Side-chain replacements in a minibinder against a glyoxalase-family enzyme

The target is a catechol 2,3-dioxygenase-like lactoylglutathione lyase family enzyme.

Target sequence: MADDAPPRMRATSVSIGTPRPRQAAAFYAALLGWRVTADDGPGPGEPPEAGWAQVAPPRGETGLTINLEHERHFVAPVWPARPGEPLASQHLDVQVDGDLDAAVAHALACGARLADPQPQGDVRVMLDPDGHPFCLFV

Starting minibinder: MEEEEERREFLKKEIEIMRKKILKILKDFLEKNPDNTIAKAMADTVENDYDYSQKVESEEELEEILYEFKIQYNVVRDLVKENQ

Every structure and binding outcome here is predicted by computation, and none has been measured.

The first step, I38V+I65W, is predicted to bind far worse than the starting design. In the binder's second helix, Val38 keeps isoleucine's contacts with the target's Ala30 and Cys110 and adds Ala26. In the third helix, Trp65 lies against the target's Arg59, as Ile65 did. Elsewhere, binder Ile71 gains the target's Thr37, while binder Thr45 loses Arg35. A smaller side chain at one site and a bulkier one at the other may shift how the helices sit. The starting design remains the incumbent, the best so far and the basis for the next step.

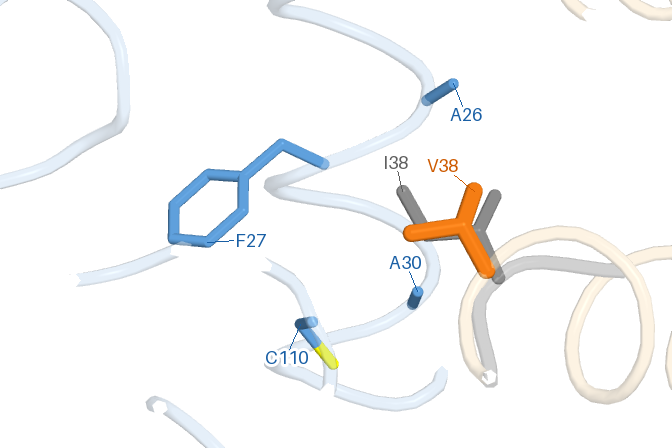
I38V beside target Ala26, Phe27, Ala30 and Cys110, with the old side chain gray, the new one orange and target residues blue. Each close-up shows one of several predicted models, with close polar atoms joined by dashes; some don't hold up in repeat predictions, and the text doesn't count them.

With E68N, the modelled interaction gets weaker. Glu68, in the binder's third helix, forms salt bridges with the target's Arg35 and Arg59. Asparagine offers hydrogen bonds instead, to Arg59 and the backbone of target Thr37. A neutral amide is probably a poor substitute for a negative charge between arginines, and Glu68 stays.

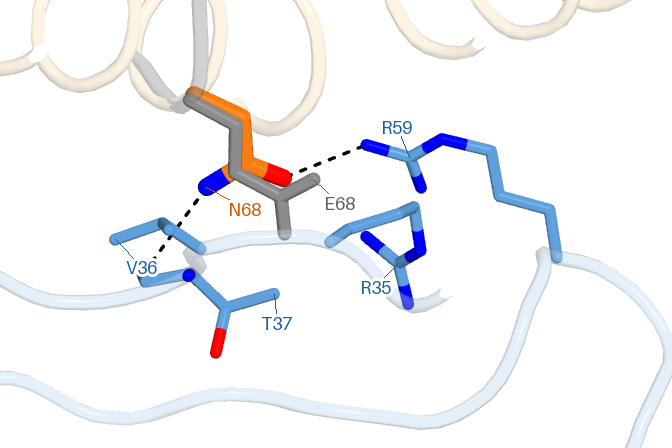
E68N with target Arg35, Val36, Thr37 and Arg59.

D49L+D78L is predicted to bind much worse and is discarded. In the incumbent, Asp49 of the second helix rests against the target's Arg35, and Asp78 of the third grazes Arg22. The variant has no reliably modelled arrangement on the target. Removing acids near arginines plausibly costs electrostatic attraction, though the effects of the two leucines cannot be separated.

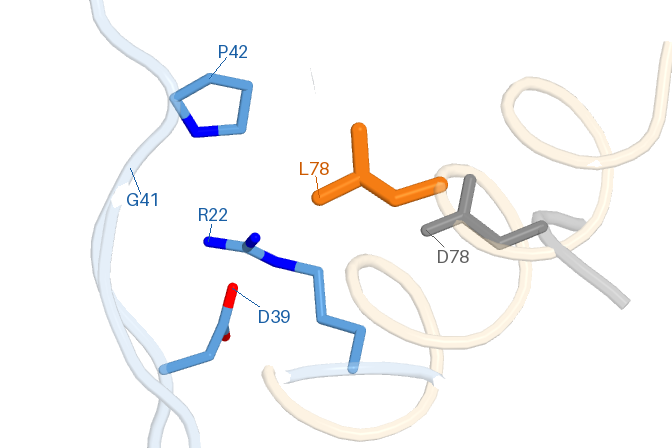
D78L with target Arg22, Asp39, Gly41 and Pro42.

E82D leaves predicted binding about the same. Near the binder's C-terminus, aspartate touches and hydrogen-bonds to the target's Gln23 just as glutamate does, so this contact seems to tolerate either length. Binder Met42 also meets target Ala26, to no evident advantage. The incumbent keeps Glu82.

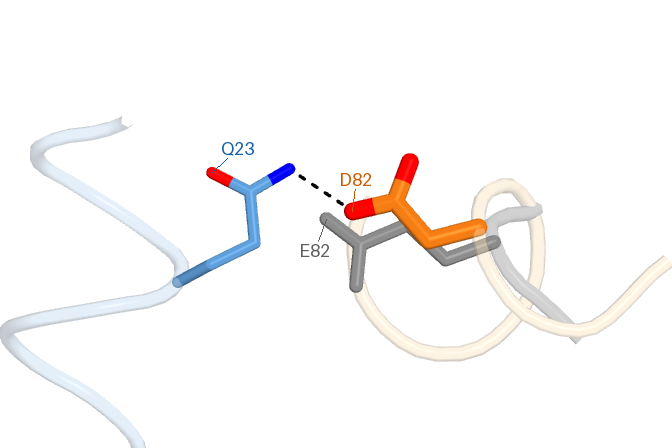
E82D with target Gln23.

The modelled interaction weakens with E64L, which is set aside. Glu64, in the binder's third helix, only brushes the target's Arg59, and leucine finds no lasting partner. So light a contact hardly explains the loss, but a carboxylate can attract a nearby arginine without pairing closely with it.

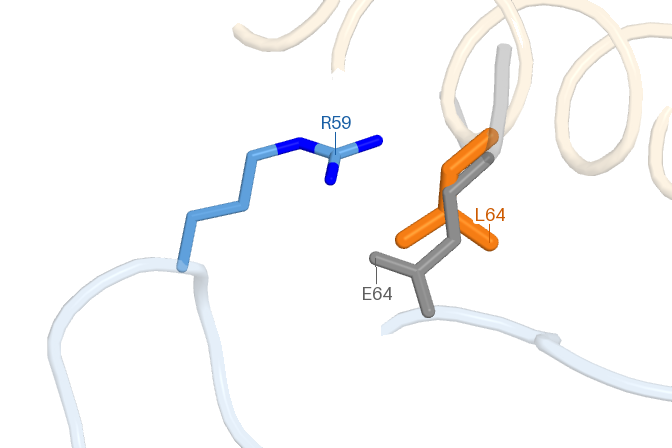
E64L with target Arg59.

For I38L+D78S, the prediction is far worse binding. The incumbent's Ile38 fits against the target's Ala30 and Cys110, and its Asp78 lies at the edge of Arg22. Leucine moves the side-chain branch outward and serine removes a charge. Either could matter, but the variant's placement is too uncertain to tell, and neither is kept.

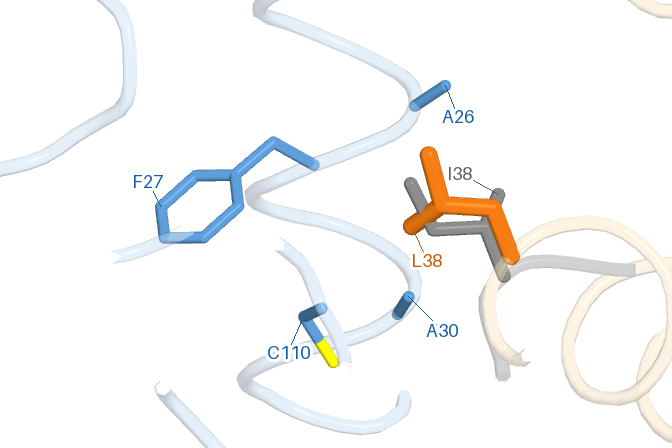
I38L with target Ala26, Phe27, Ala30 and Cys110.

E68K+E82L makes the modelled interaction much weaker, and the incumbent stands. No dependable complex emerges, so only the old contacts offer guidance. Lysine puts a positive charge where binder Glu68 paired with the target's Arg35 and Arg59, which suggests repulsion. Leucine also lacks the polar group with which binder Glu82 hydrogen-bonded to Gln23.

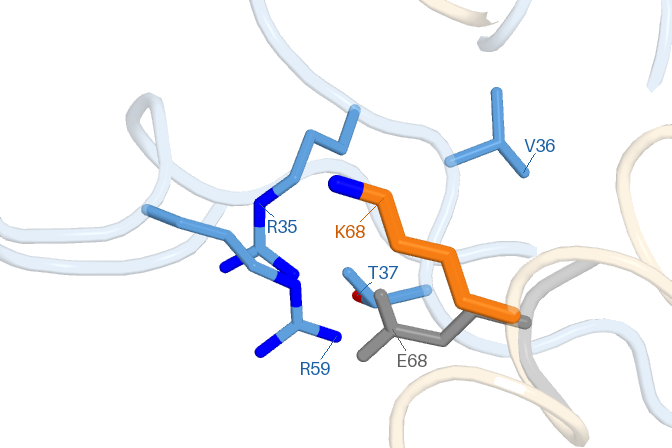
E68K with target Arg35, Val36, Thr37 and Arg59, the variant being laid onto the earlier design's pose.

T37F+I38Y is predicted to bind far worse. The binder's Thr37 and Ile38, neighbours in the second helix, normally nestle against the target's Ala109, Ala30 and Cys110. Such small residues let helices approach closely, perhaps too closely to admit aromatic rings. The variant cannot be placed with confidence and is dropped.

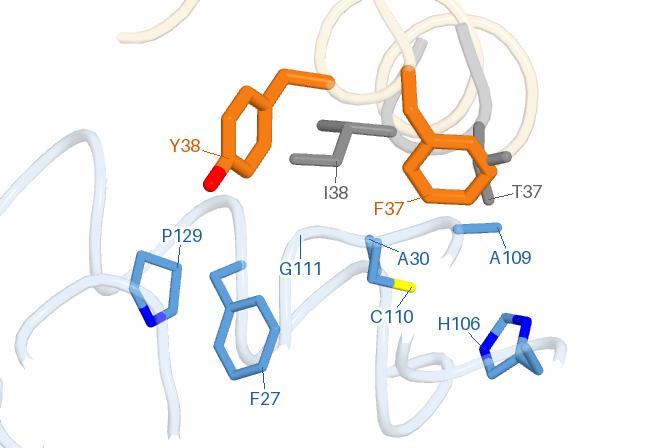
I38Y and T37F with target Phe27, Ala30, His106, Ala109, Cys110, Gly111 and Pro129.

With D49E, the modelled interaction gets stronger. Binder Asp49 touches only the target's Arg35, whereas glutamate keeps that contact and also reaches Arg59, on a target loop, to form a salt bridge. The charge is unchanged, so the gain probably comes from the reach of an extra methylene group. This variant becomes the incumbent.

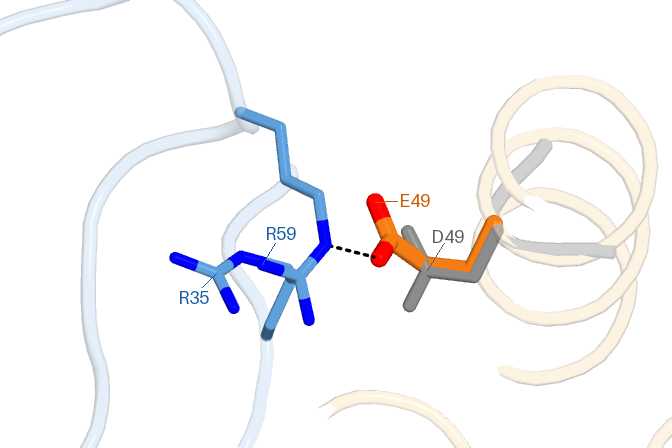
D49E with target Arg35 and Arg59.

I38V+E49D is predicted to bind worse than the new incumbent. Binder Val38 again touches the target's Ala26, Ala30 and Cys110. Asp49 manages a salt bridge to Arg59 here, but loses glutamate's close packing with both arginines. Undoing the previous gain may account for the decline, leaving valine's share unclear. Ile38 and Glu49 stay.

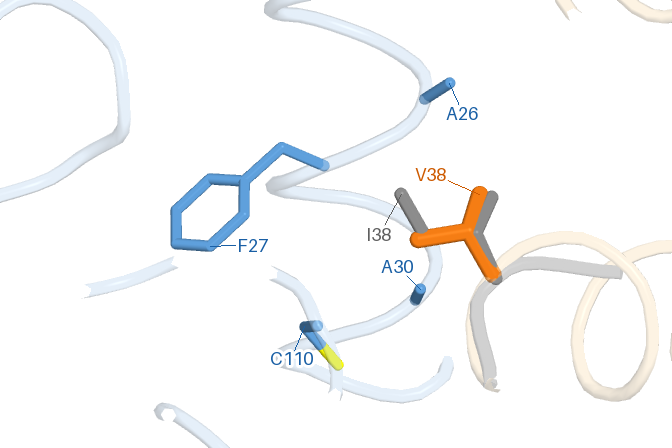
I38V with target Ala26, Phe27, Ala30 and Cys110.

A large loss in predicted binding follows E49P+E64M, and the pair is discarded. Both replacements remove acids near the target's Arg59, although only binder Glu49 holds it steadily. Proline, lacking a backbone amide hydrogen, may also disrupt the second helix. These remain inferences, since the variant has no well-defined position on the target.

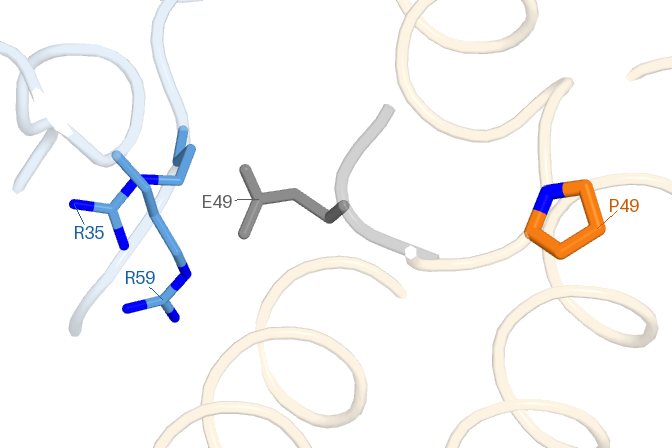
E49P with target Arg35 and Arg59, the variant being laid onto the earlier design's pose.

D78T makes no clear difference to the modelled interaction. Threonine settles against the target's Arg22, which aspartate only skims. Binder Val75 also gains Arg22 and Ile38 gains Phe27, while Thr45 loses Arg35. The exchanges appear to balance, and Asp78 is retained.

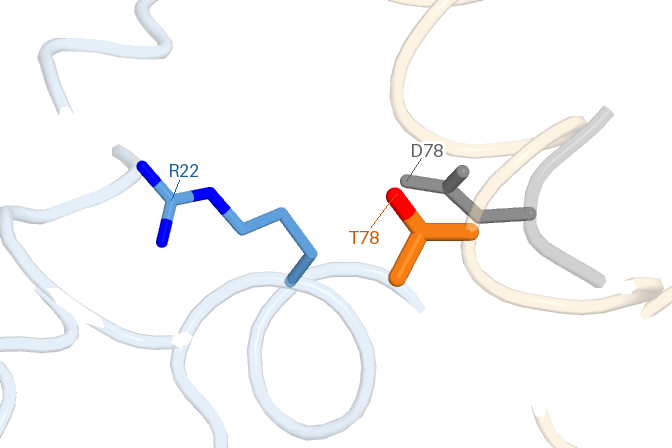
D78T with target Arg22.

I38L+I65L is predicted to bind far worse, so both isoleucines remain. Binder Leu38 keeps the target's Cys110 but loses Ala30, Leu65 still touches Arg59, and Thr45 slips away from Arg35. Leucine and isoleucine are isomers, which points to shape rather than size, though either position could be responsible.

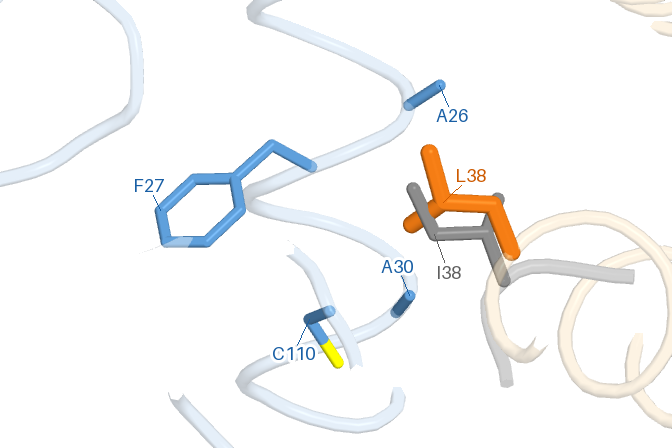
I38L with target Ala26, Phe27, Ala30 and Cys110.

E68D+V75A strengthens the modelled interaction and becomes the incumbent. Binder Asp68 preserves the salt bridges to the target's Arg35 and Arg59 while giving up contact with target Thr37. Further along the third helix, Val75 only grazed Ala26 and Val36, whereas Ala75 sits against Val36 and makes a backbone hydrogen bond to Asp39. Binder Glu64 now pairs with Arg59, and Glu49 trades its salt bridge with that arginine for a hydrogen bond to its backbone. The shorter side chains may together let the helix approach the target's strand, although binder Asp78 also comes near the like charge of Asp39.

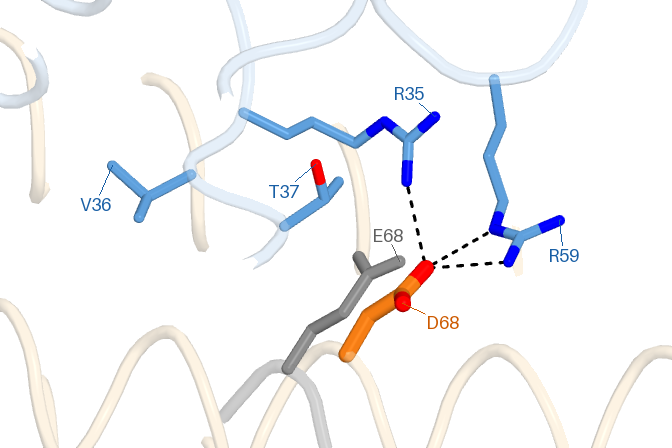
E68D with target Arg35, Val36, Thr37 and Arg59.

Predicted binding is essentially unchanged by T45V. In the binder's second helix, valine keeps threonine's contact with the target's Arg35 and adds Gly33 and Trp34. The two side chains have nearly the same shape, which seems to count for more here than the hydroxyl group. Thr45 stays.

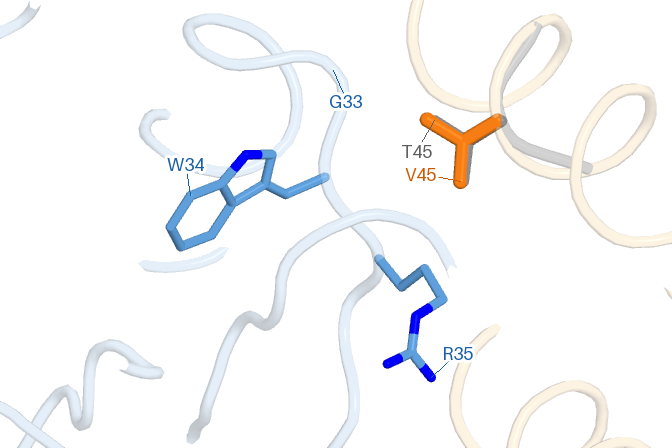
T45V with target Gly33, Trp34 and Arg35.

With T37V+D78T, the modelled interaction gets far weaker, and the incumbent holds. Binder Val37 touches the target's Ala109, as threonine did. Asp78, however, now forms a salt bridge with the target's Arg22, which Thr78 reduces to simple contact, and binder Ala75 loses its hydrogen bond to Asp39. D78T made little difference earlier, when there was no such bridge to lose. Its cost may depend on context, or valine may be responsible.

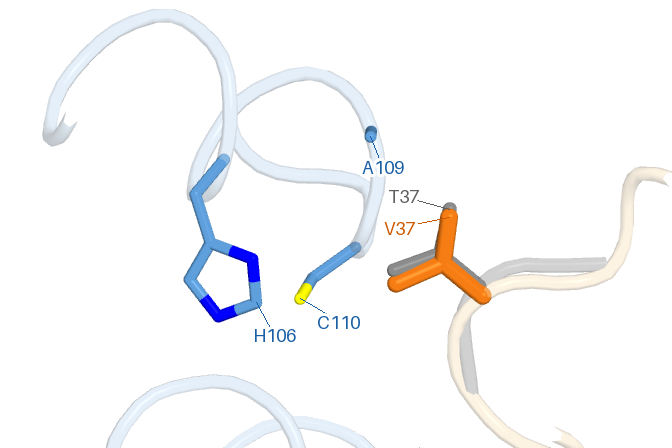
T37V with target His106, Ala109 and Cys110.

I38T+E49D is predicted to bind much worse and is not kept. Binder Thr38 touches the target's Ala26 and Ala30, like the incumbent's isoleucine, but brings a hydroxyl to a nonpolar patch. Asp49 still touches Arg35 but loses the salt bridge that Glu49 now makes with it, along with the hydrogen bond to the backbone of Arg59. Poorer burial and shorter reach may both contribute.

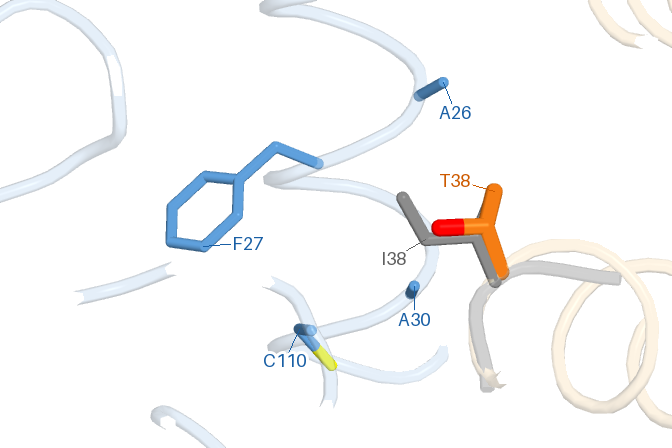
I38T with target Ala26, Phe27, Ala30 and Cys110.

N74K+L79Y is predicted to bind better and is carried forward. In the binder's third helix, Asn74 scarcely reaches the target's Asp39, while lysine forms a salt bridge with it and a hydrogen bond to its backbone. Leu79 has no steady partner, while tyrosine lies against the target's Ala26. Binder Glu82 gains a salt bridge to Arg22, and Ala75 loses its hydrogen bond to Asp39. Both new side chains suit their partners, and the gain cannot be assigned to either alone.

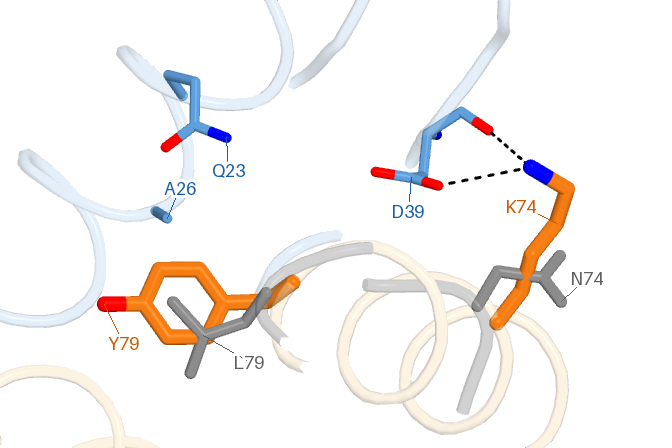
N74K and L79Y with target Gln23, Ala26 and Asp39.

This last incumbent is the best design overall. It carries D49E+E68D+N74K+V75A+L79Y, has a confidently modelled interface, and is predicted to bind far better than the starting design.

Final minibinder: MEEEEERREFLKKEIEIMRKKILKILKDFLEKNPDNTIAKAMADTVENEYDYSQKVESEEELEEILYDFKIQYKAVRDYVKENQ

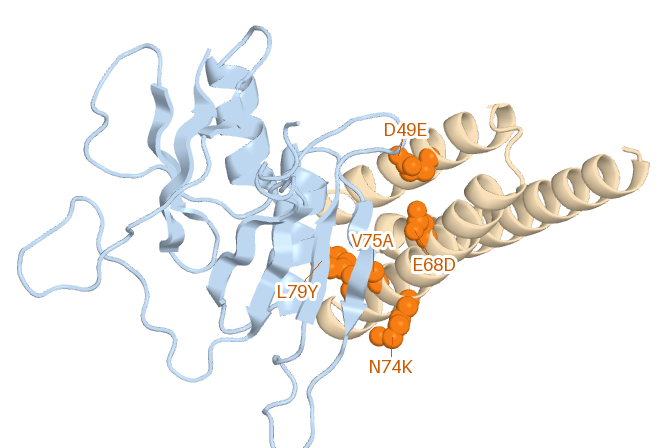
The final complex, with the target pale blue, the binder pale orange and the side chains that differ from the start as orange spheres.

The predictions favor a binder that surrounds the target's Arg35 and Arg59 with acids: glutamate for reach at position 49, aspartate or glutamate at 68, and glutamate at 64. Binder Thr45, Tyr52 and Ile65 pack around these arginines, and valine serves about equally at 45. Every variant that removes the charge at 49, 64 or 68 has a weaker modelled interaction.

Against the target's Ala26, Ala30, Ala109 and Cys110, the predictions favor the compact fit of binder Thr37, Ile38 and Ala41. All variants that replace Ile38 fare worse, although each carries a second replacement. Along the target's strand from Val36 to Asp39, where binder Ile71 and Gln72 also make contact, the preferred design has a small residue at 75 and a lysine at 74 facing Asp39. It adds tyrosine at 79 against Ala26 and keeps acids at 78 and 82 near Arg22. The preferences at 74, 75 and 79 rest on paired replacements. The changes the predictions argue against are a positive charge between the arginines, proline within the second helix, aromatic bulk at 37 and 38, and hydrophobic side chains in place of the acids around Arg35 and Arg59.